# Shaping a nanobody against a phage 8-oxo-dGTP diphosphatase

The target was an 8-oxo-dGTP diphosphatase from an unclassified Caudoviricetes phage. The site comprised a charge-rich helix, its flanking loops and a strand with exposed backbone.

Target sequence: MSIKELTVLASKDKLGAWILVRALDTGRVLIGKRSKHVNNSGNWNFFGGGVDKGEKFIEGAMRELREELGVNVRGPIVKLMEFESNNRQNRYYLLDVREEFVPNLNSEHSKHKWVKPQDLDAYTMNPPTDRFIQNYNVKKLRLGAKLSKKKVTK

Starting nanobody: QVQLVESGGGVVQPGRSLRLSCAASGSISSNMEMGWYRQAPGKQRELVASIFIGGGRTNYADSVKGRFTISRDNSKNTMYLQMNSLKPEDTAVYYCYAMRITPYGSGEYWINDYWGQGTQVTVSS

Modelled complex:
């Protein structure tokens, strides 16, 4: 078994990192509609994806964000939630940007939308995003609300 | 502070190669990512390739995978983009960038970015 094969086996844990982008001018958060080329086509999600072996969660989150949005963003980032199970770990971050922007989406998403936090439950989400919404009080994402930080073990 | 200066752009025929360089001055550390964006006329700036300094992990846009290679020389604070099998669609101004992820609390970070002035790459017959 080669070193490459051993590395692949060691990375079988499902590690995911997701970023909620909130615009401080509107208080809205960014979601993307998944294209026909990916799983859960037509569902919405936050931007993010799998974390590679040897990669920190925040590094994977930023890599996926830049790849999927096609732009570089800056601002403060805070971890909102950790999800852990036997074979799955996800972390969810909040990135504040000064104002809303138009992303240059890659082939994984067909549309974007800026939505109020309290309206997130009106959208059909992919499983990692739905898991966040089911376990985090999204009303805490409104401007002026006190953020909560959570760890969920199931 | 980080200052970035690109070089190596030019005019080439389709199928040929170019090597872009990005010289960085200032403090480069393991909590940084460096890379290349490009902007074609009438289009938004898009990511081309990136590399995390601490781990050496690379990332590429789908449109350049297998043709472009990002690398760096730690001793010279220089990052390179080797661009092979160039196509007219690769015509753009290429910008070097750097990003620093600075932890300052439990689960809290600042993201700072730095940009070069750009170098023109033109692929035409």

All structures and outcomes here reflect a prediction model's reading of the interface, with nothing measured at the bench. Residues are numbered sequentially along each chain, without an antibody scheme. Each variant was built on and compared with the parent, the best design so far.

## CDR3 and its partners along the helix and strand

The first variant was R57->D/I111->L. In CDR2, R57 had formed a salt bridge with target E55 and touched target D52, while CDR3's I111 lay against target M62, R74 and I77. Predicted affinity decreased sharply, and no reliable pose emerged. Aspartate may have been repelled by the acidic loop, though leucine's different branching could also have mattered.

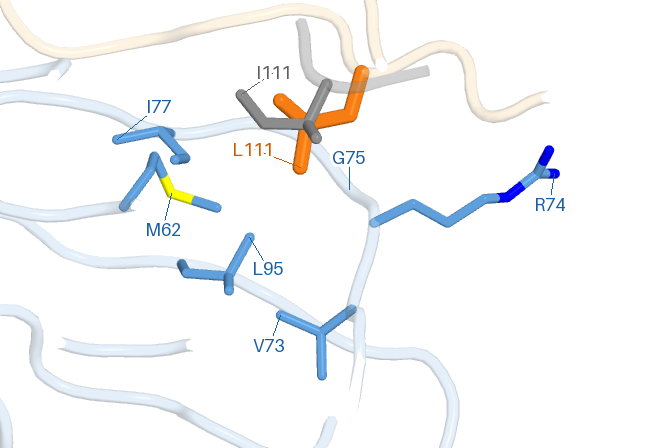
I111->L laid onto the parent's pose, with the old side chain gray, the new one orange, and target residues including M62, R74 and I77 blue. Dashes in these pictures mark polar contacts in a single prediction; only those that persist from model to model count as bonds in the text.

I101->Y/G107->I changed two CDR3 residues: I101 had rested on target I58 and E59, and G107 shared a backbone hydrogen bond with target K79. This variant ranked far lower. It could not be placed with confidence, so crowding by the larger side chains is only a guess.

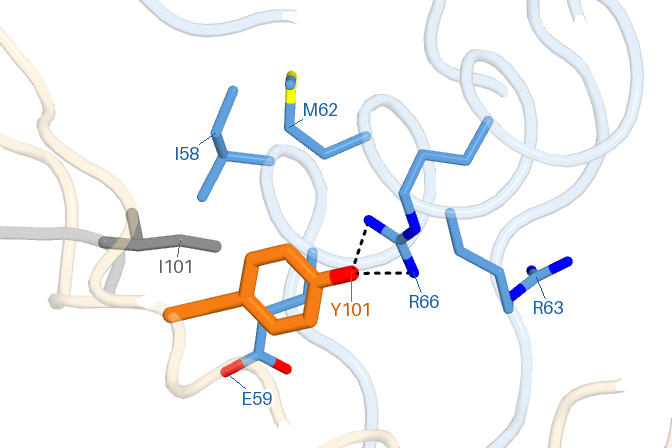
I101->Y beside target I58, E59 and M62.

In E108->Q/W110->Y, the old glutamate had touched target V78 and paired with target K149, and the tryptophan had leaned on target P76. The swaps were predicted to improve binding and entered the parent. Q108 only grazed the strand, and Y110 had no consistent partner. Elsewhere, binder I101 reached target M62, but the contacts did not clearly explain the gain.

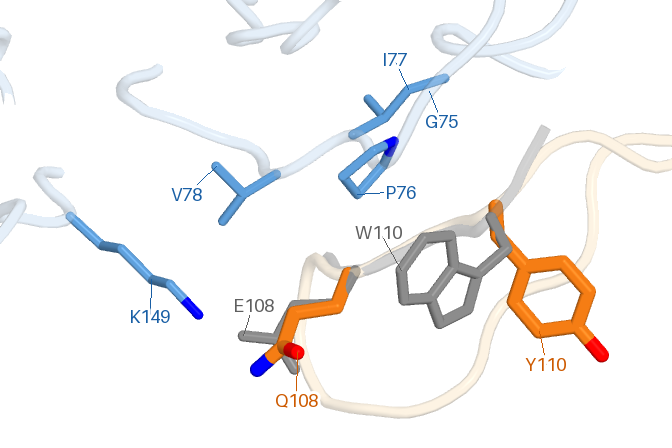
E108->Q/W110->Y near target P76, V78 and K149.

## CDR2 and the acidic loop

Next came N31->I/G55->N. CDR1's N31 had only brushed target E59, and CDR2's G55 had made no lasting contact. The variant ranked higher and became the parent. N55 hydrogen-bonded to target D52 and E55, and the pose shifted, bringing binder M32 onto the helix. An amide can donate hydrogen bonds to carboxylates, a plausible benefit here, although neither swap was tested alone.

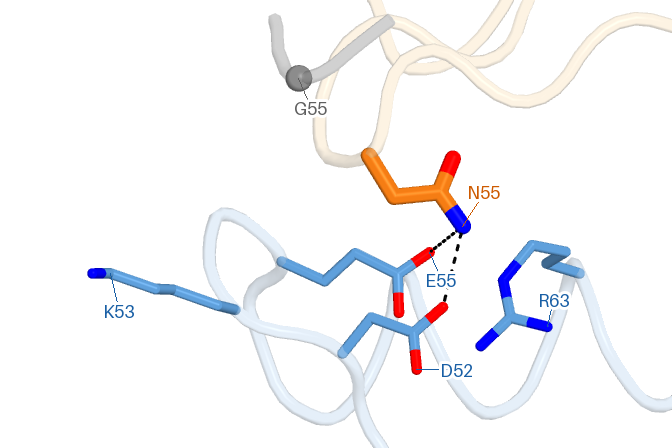
G55->N beside target D52 and E55.

G54->Q/I111->Y replaced a glycine at the fringe of the acidic loop and the isoleucine seated on target M62, R74 and I77. The pair was expected to hurt binding badly. Q54 made only glancing contacts, while Y111 stayed on the strand but lost target M62. The ring may have fitted poorly between helix and strand.

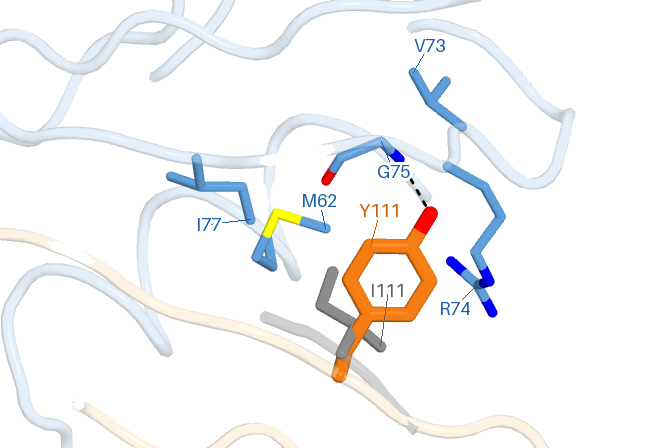
I111->Y among target M62, R74, G75 and I77.

## The CDR3 tip at the strand edge

G54->S/G107->W altered that same CDR2 glycine and the one bonded to target K79's backbone. Predicted affinity was essentially unchanged, and the parent stayed. S54 touched target E55, while W107 kept the backbone bond and spread over target K79, E82, K149 and K151. There was apparently room for bulk here, but the added contact brought no net benefit.

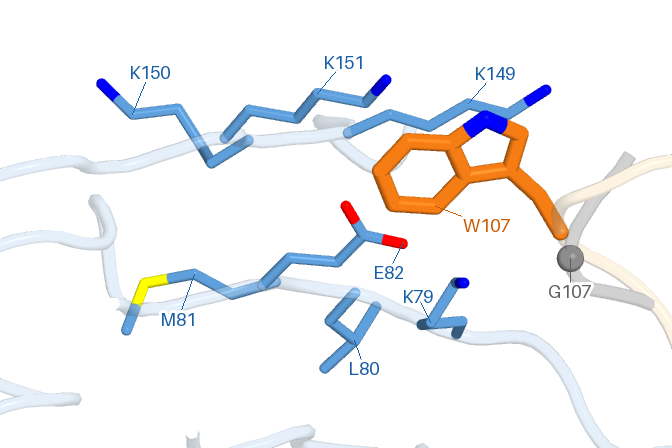
G107->W near target K79, E82, K149 and K151.

With I101->F/G107->Y, aromatic rings replaced the isoleucine on target I58 and E59 and the glycine paired with target K79. The result ranked far below the parent. F101 retained only target I58. Y107 hydrogen-bonded to target D96 and lay along target P76 to V78, without the backbone bond. Since tryptophan had been tolerated at 107, the lost bond or the ring at 101 seemed likelier causes than size at 107.

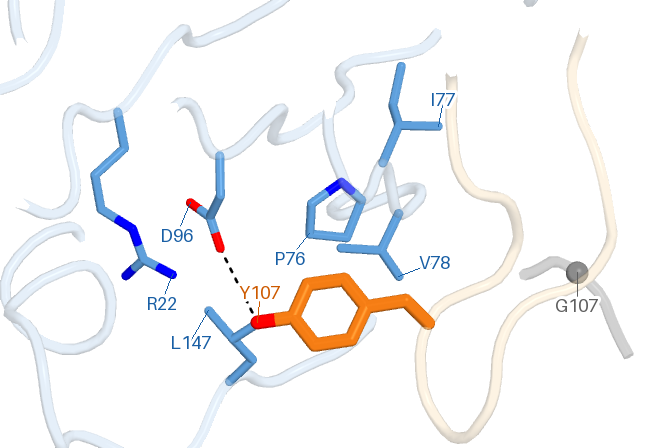
G107->Y, with the old binder laid onto the new pose, near target P76, V78, D96 and L147.

## CDR1 and CDR2 across the loop and helix

Before M32->F/N55->S, the methionine had touched target E59, M62 and R63, and the asparagine had hydrogen-bonded to target D52 and E55. The variant ranked about level and was not kept. F32 touched target E59 and M62, while S55 stayed against both acids without the hydrogen bonds. The swaps may each have been neutral, or may have offset one another.

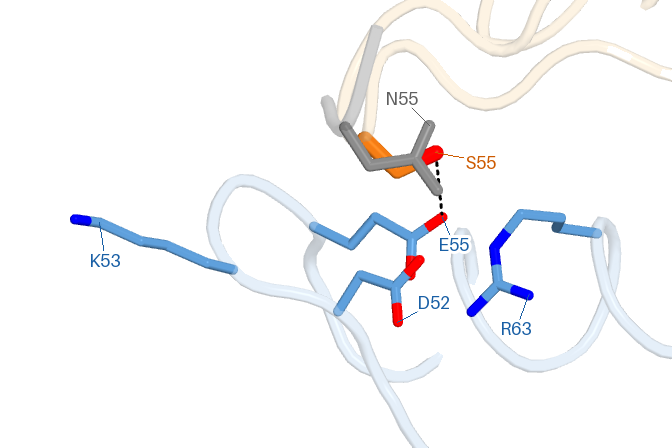
N55->S next to target D52 and E55.

N55->D/Y104->K exchanged the same hydrogen-bonding asparagine and a CDR3 tyrosine that skimmed target P76. It was predicted to impair binding severely. No dependable pose was found, but a carboxylate facing target D52 and E55 would probably be repelled.

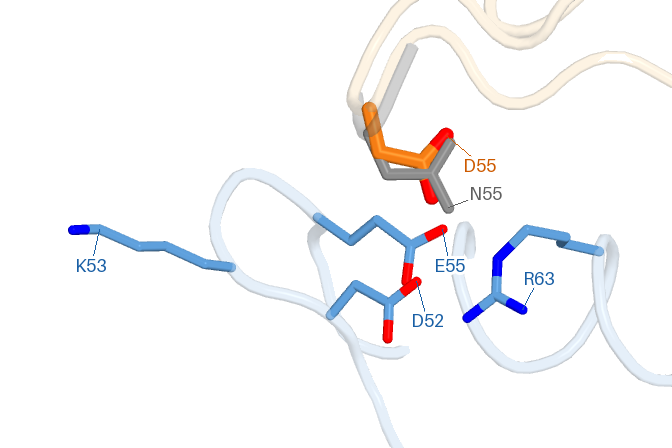
N55->D with target D52, K53, E55 and R63.

In F52->V/N55->Q, the phenylalanine had rested against target R63, and the asparagine had bridged the loop's two acids. Predicted affinity decreased steeply, and the pose was uncertain. Valine offers less surface than a ring, and glutamine's extra carbon may have misplaced the amide, so either could have been responsible.

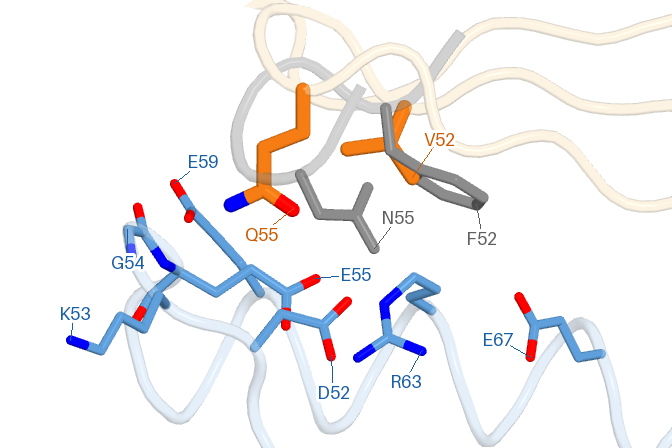
F52->V/N55->Q near target D52, E55 and R63.

G54->N/Y104->R involved two lightly engaged residues, the glycine near the acidic loop and the tyrosine near target P76. This variant ranked much lower. N54 hydrogen-bonded to target E59, and R104 found no stable partner. The contacts left the drop unexplained.

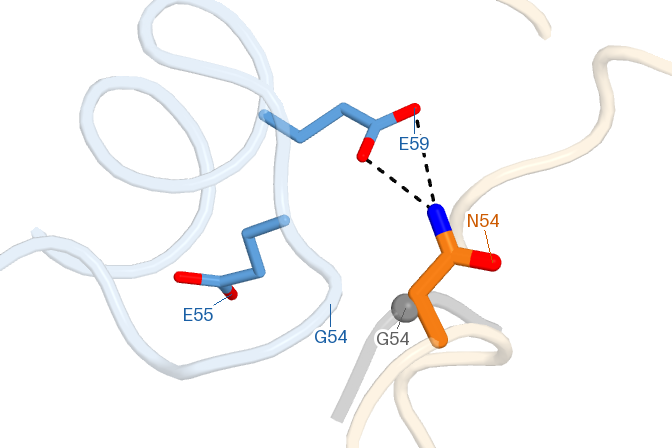
Binder swap G54->N beside target G54, E55 and E59.

M32->F/S106->P replaced the methionine on target E59, M62 and R63, along with a CDR3 serine whose backbone bonded to target K149. Predicted affinity increased, and both swaps were carried forward. F32 settled on target M62 and R66, while P106 made no persistent contact. Binder F52 also gained target R66 and E67, and binder N59 bonded to target E67. Proline may have stiffened CDR3 while the ring improved helix packing, but their contributions could not be separated.

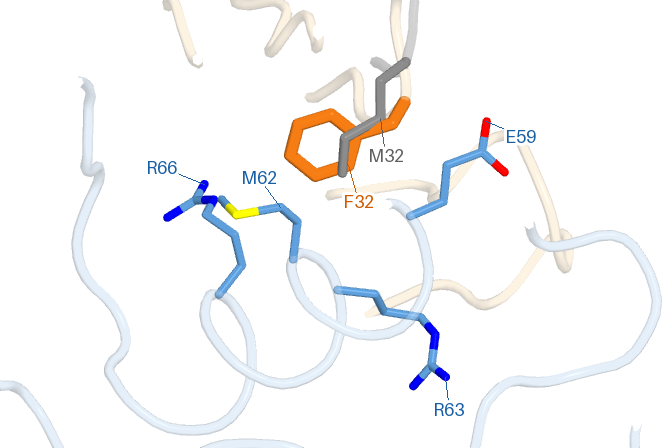
M32->F against target E59, M62, R63 and R66.

## The helix end and the following loop

Going into F52->L/N59->D, the ring had covered target R63, R66 and E67, and the asparagine had hydrogen-bonded to that glutamate. The swaps were expected to hurt greatly. L52 kept only target R63, and D59 put a negative charge beside target E67. Lost packing and repulsion probably combined.

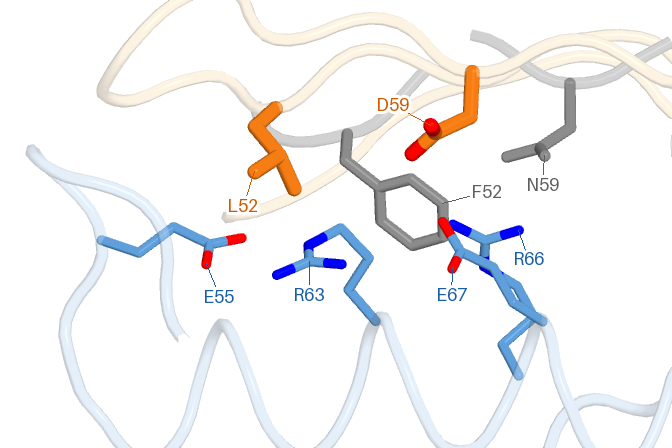
F52->L/N59->D near target R63, R66 and E67.

F52->L/D113->Y changed that ring again, with a CDR3 aspartate that had hydrogen-bonded to target N72 and formed a salt bridge with target R74. It ranked far lower. L52 again reached only target R63, while Y113 touched target R66, N72 and R74 without either polar bond. The shared leucine suggested a need for the ring, although the missing salt bridge offered another explanation.

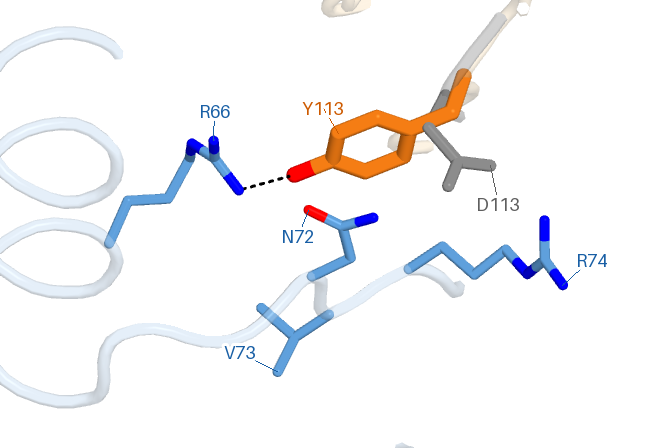
D113->Y among target R66, N72 and R74.

In Y110->V/N112->Y, the parent's tyrosine had by now settled on target G75 and P76, and its asparagine lightly touched target R74. A large decrease in predicted affinity followed. V110 scarcely reached the strand and Y112 held no regular contact, suggesting that valine was too short to replace the ring and the new tyrosine did not compensate.

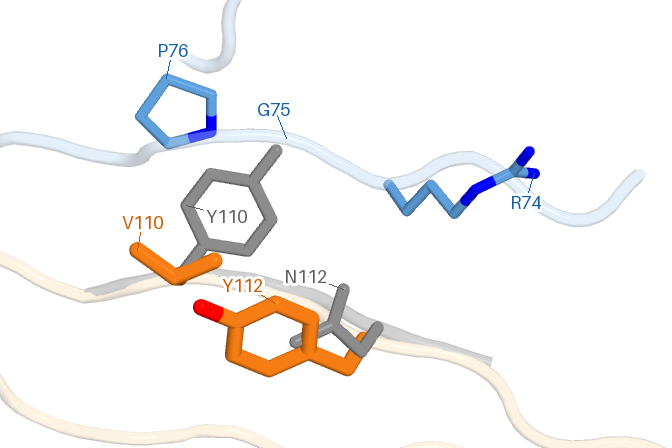
Y110->V/N112->Y beside target R74, G75 and P76.

## The whole interface

The best design came from the M32->F/S106->P variant and carried N31->I/M32->F/G55->N/S106->P/E108->Q/W110->Y in all. It ranked far higher than the start, with a confidently predicted interface.

Final nanobody: QVQLVESGGGVVQPGRSLRLSCAASGSISSIFEMGWYRQAPGKQRELVASIFIGNGRTNYADSVKGRFTISRDNSKNTMYLQMNSLKPEDTAVYYCYAMRITPYGPGQYYINDYWGQGTQVTVSS

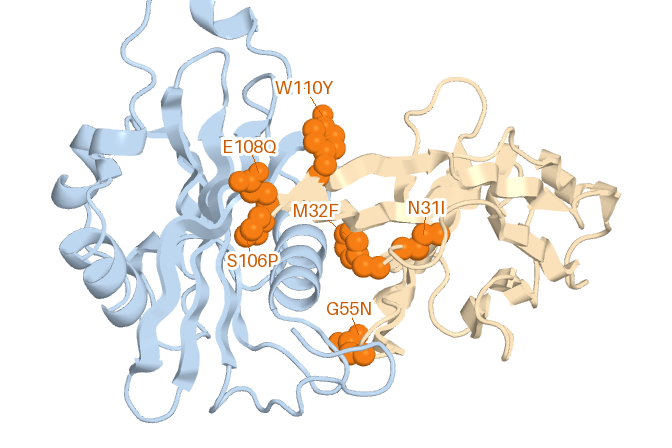
The final complex, with the target pale blue, the binder pale orange and side chains that differ from the start as orange spheres.

On the target's helix, the predictions favored hydrophobic cover from binder F32, F52, I101 and I111, with E33 and Y97 making polar bonds to target R66. Along the strand, they favored backbone pairing through binder G107, Y109 and I111, plus an aromatic ring at 110. Around this core, the preferred design offered neutral amides to the acids, N55 to target D52 and N59 to target E67. It also matched opposite charges, R57 with both those acids and D113 with target R74.

Because swaps came in pairs, lessons about single positions remain inferences. The predictions disfavored variants with acids at binder 55, 57 or 59, rings at 101, 111 or 113, smaller aliphatic residues at 52 or 110, or positive charges at 104. Even leucine at 111 and glutamine at 55 appeared in poorly ranked variants, so the predictions seemed to favor close shape and charge matching over extra contact surface.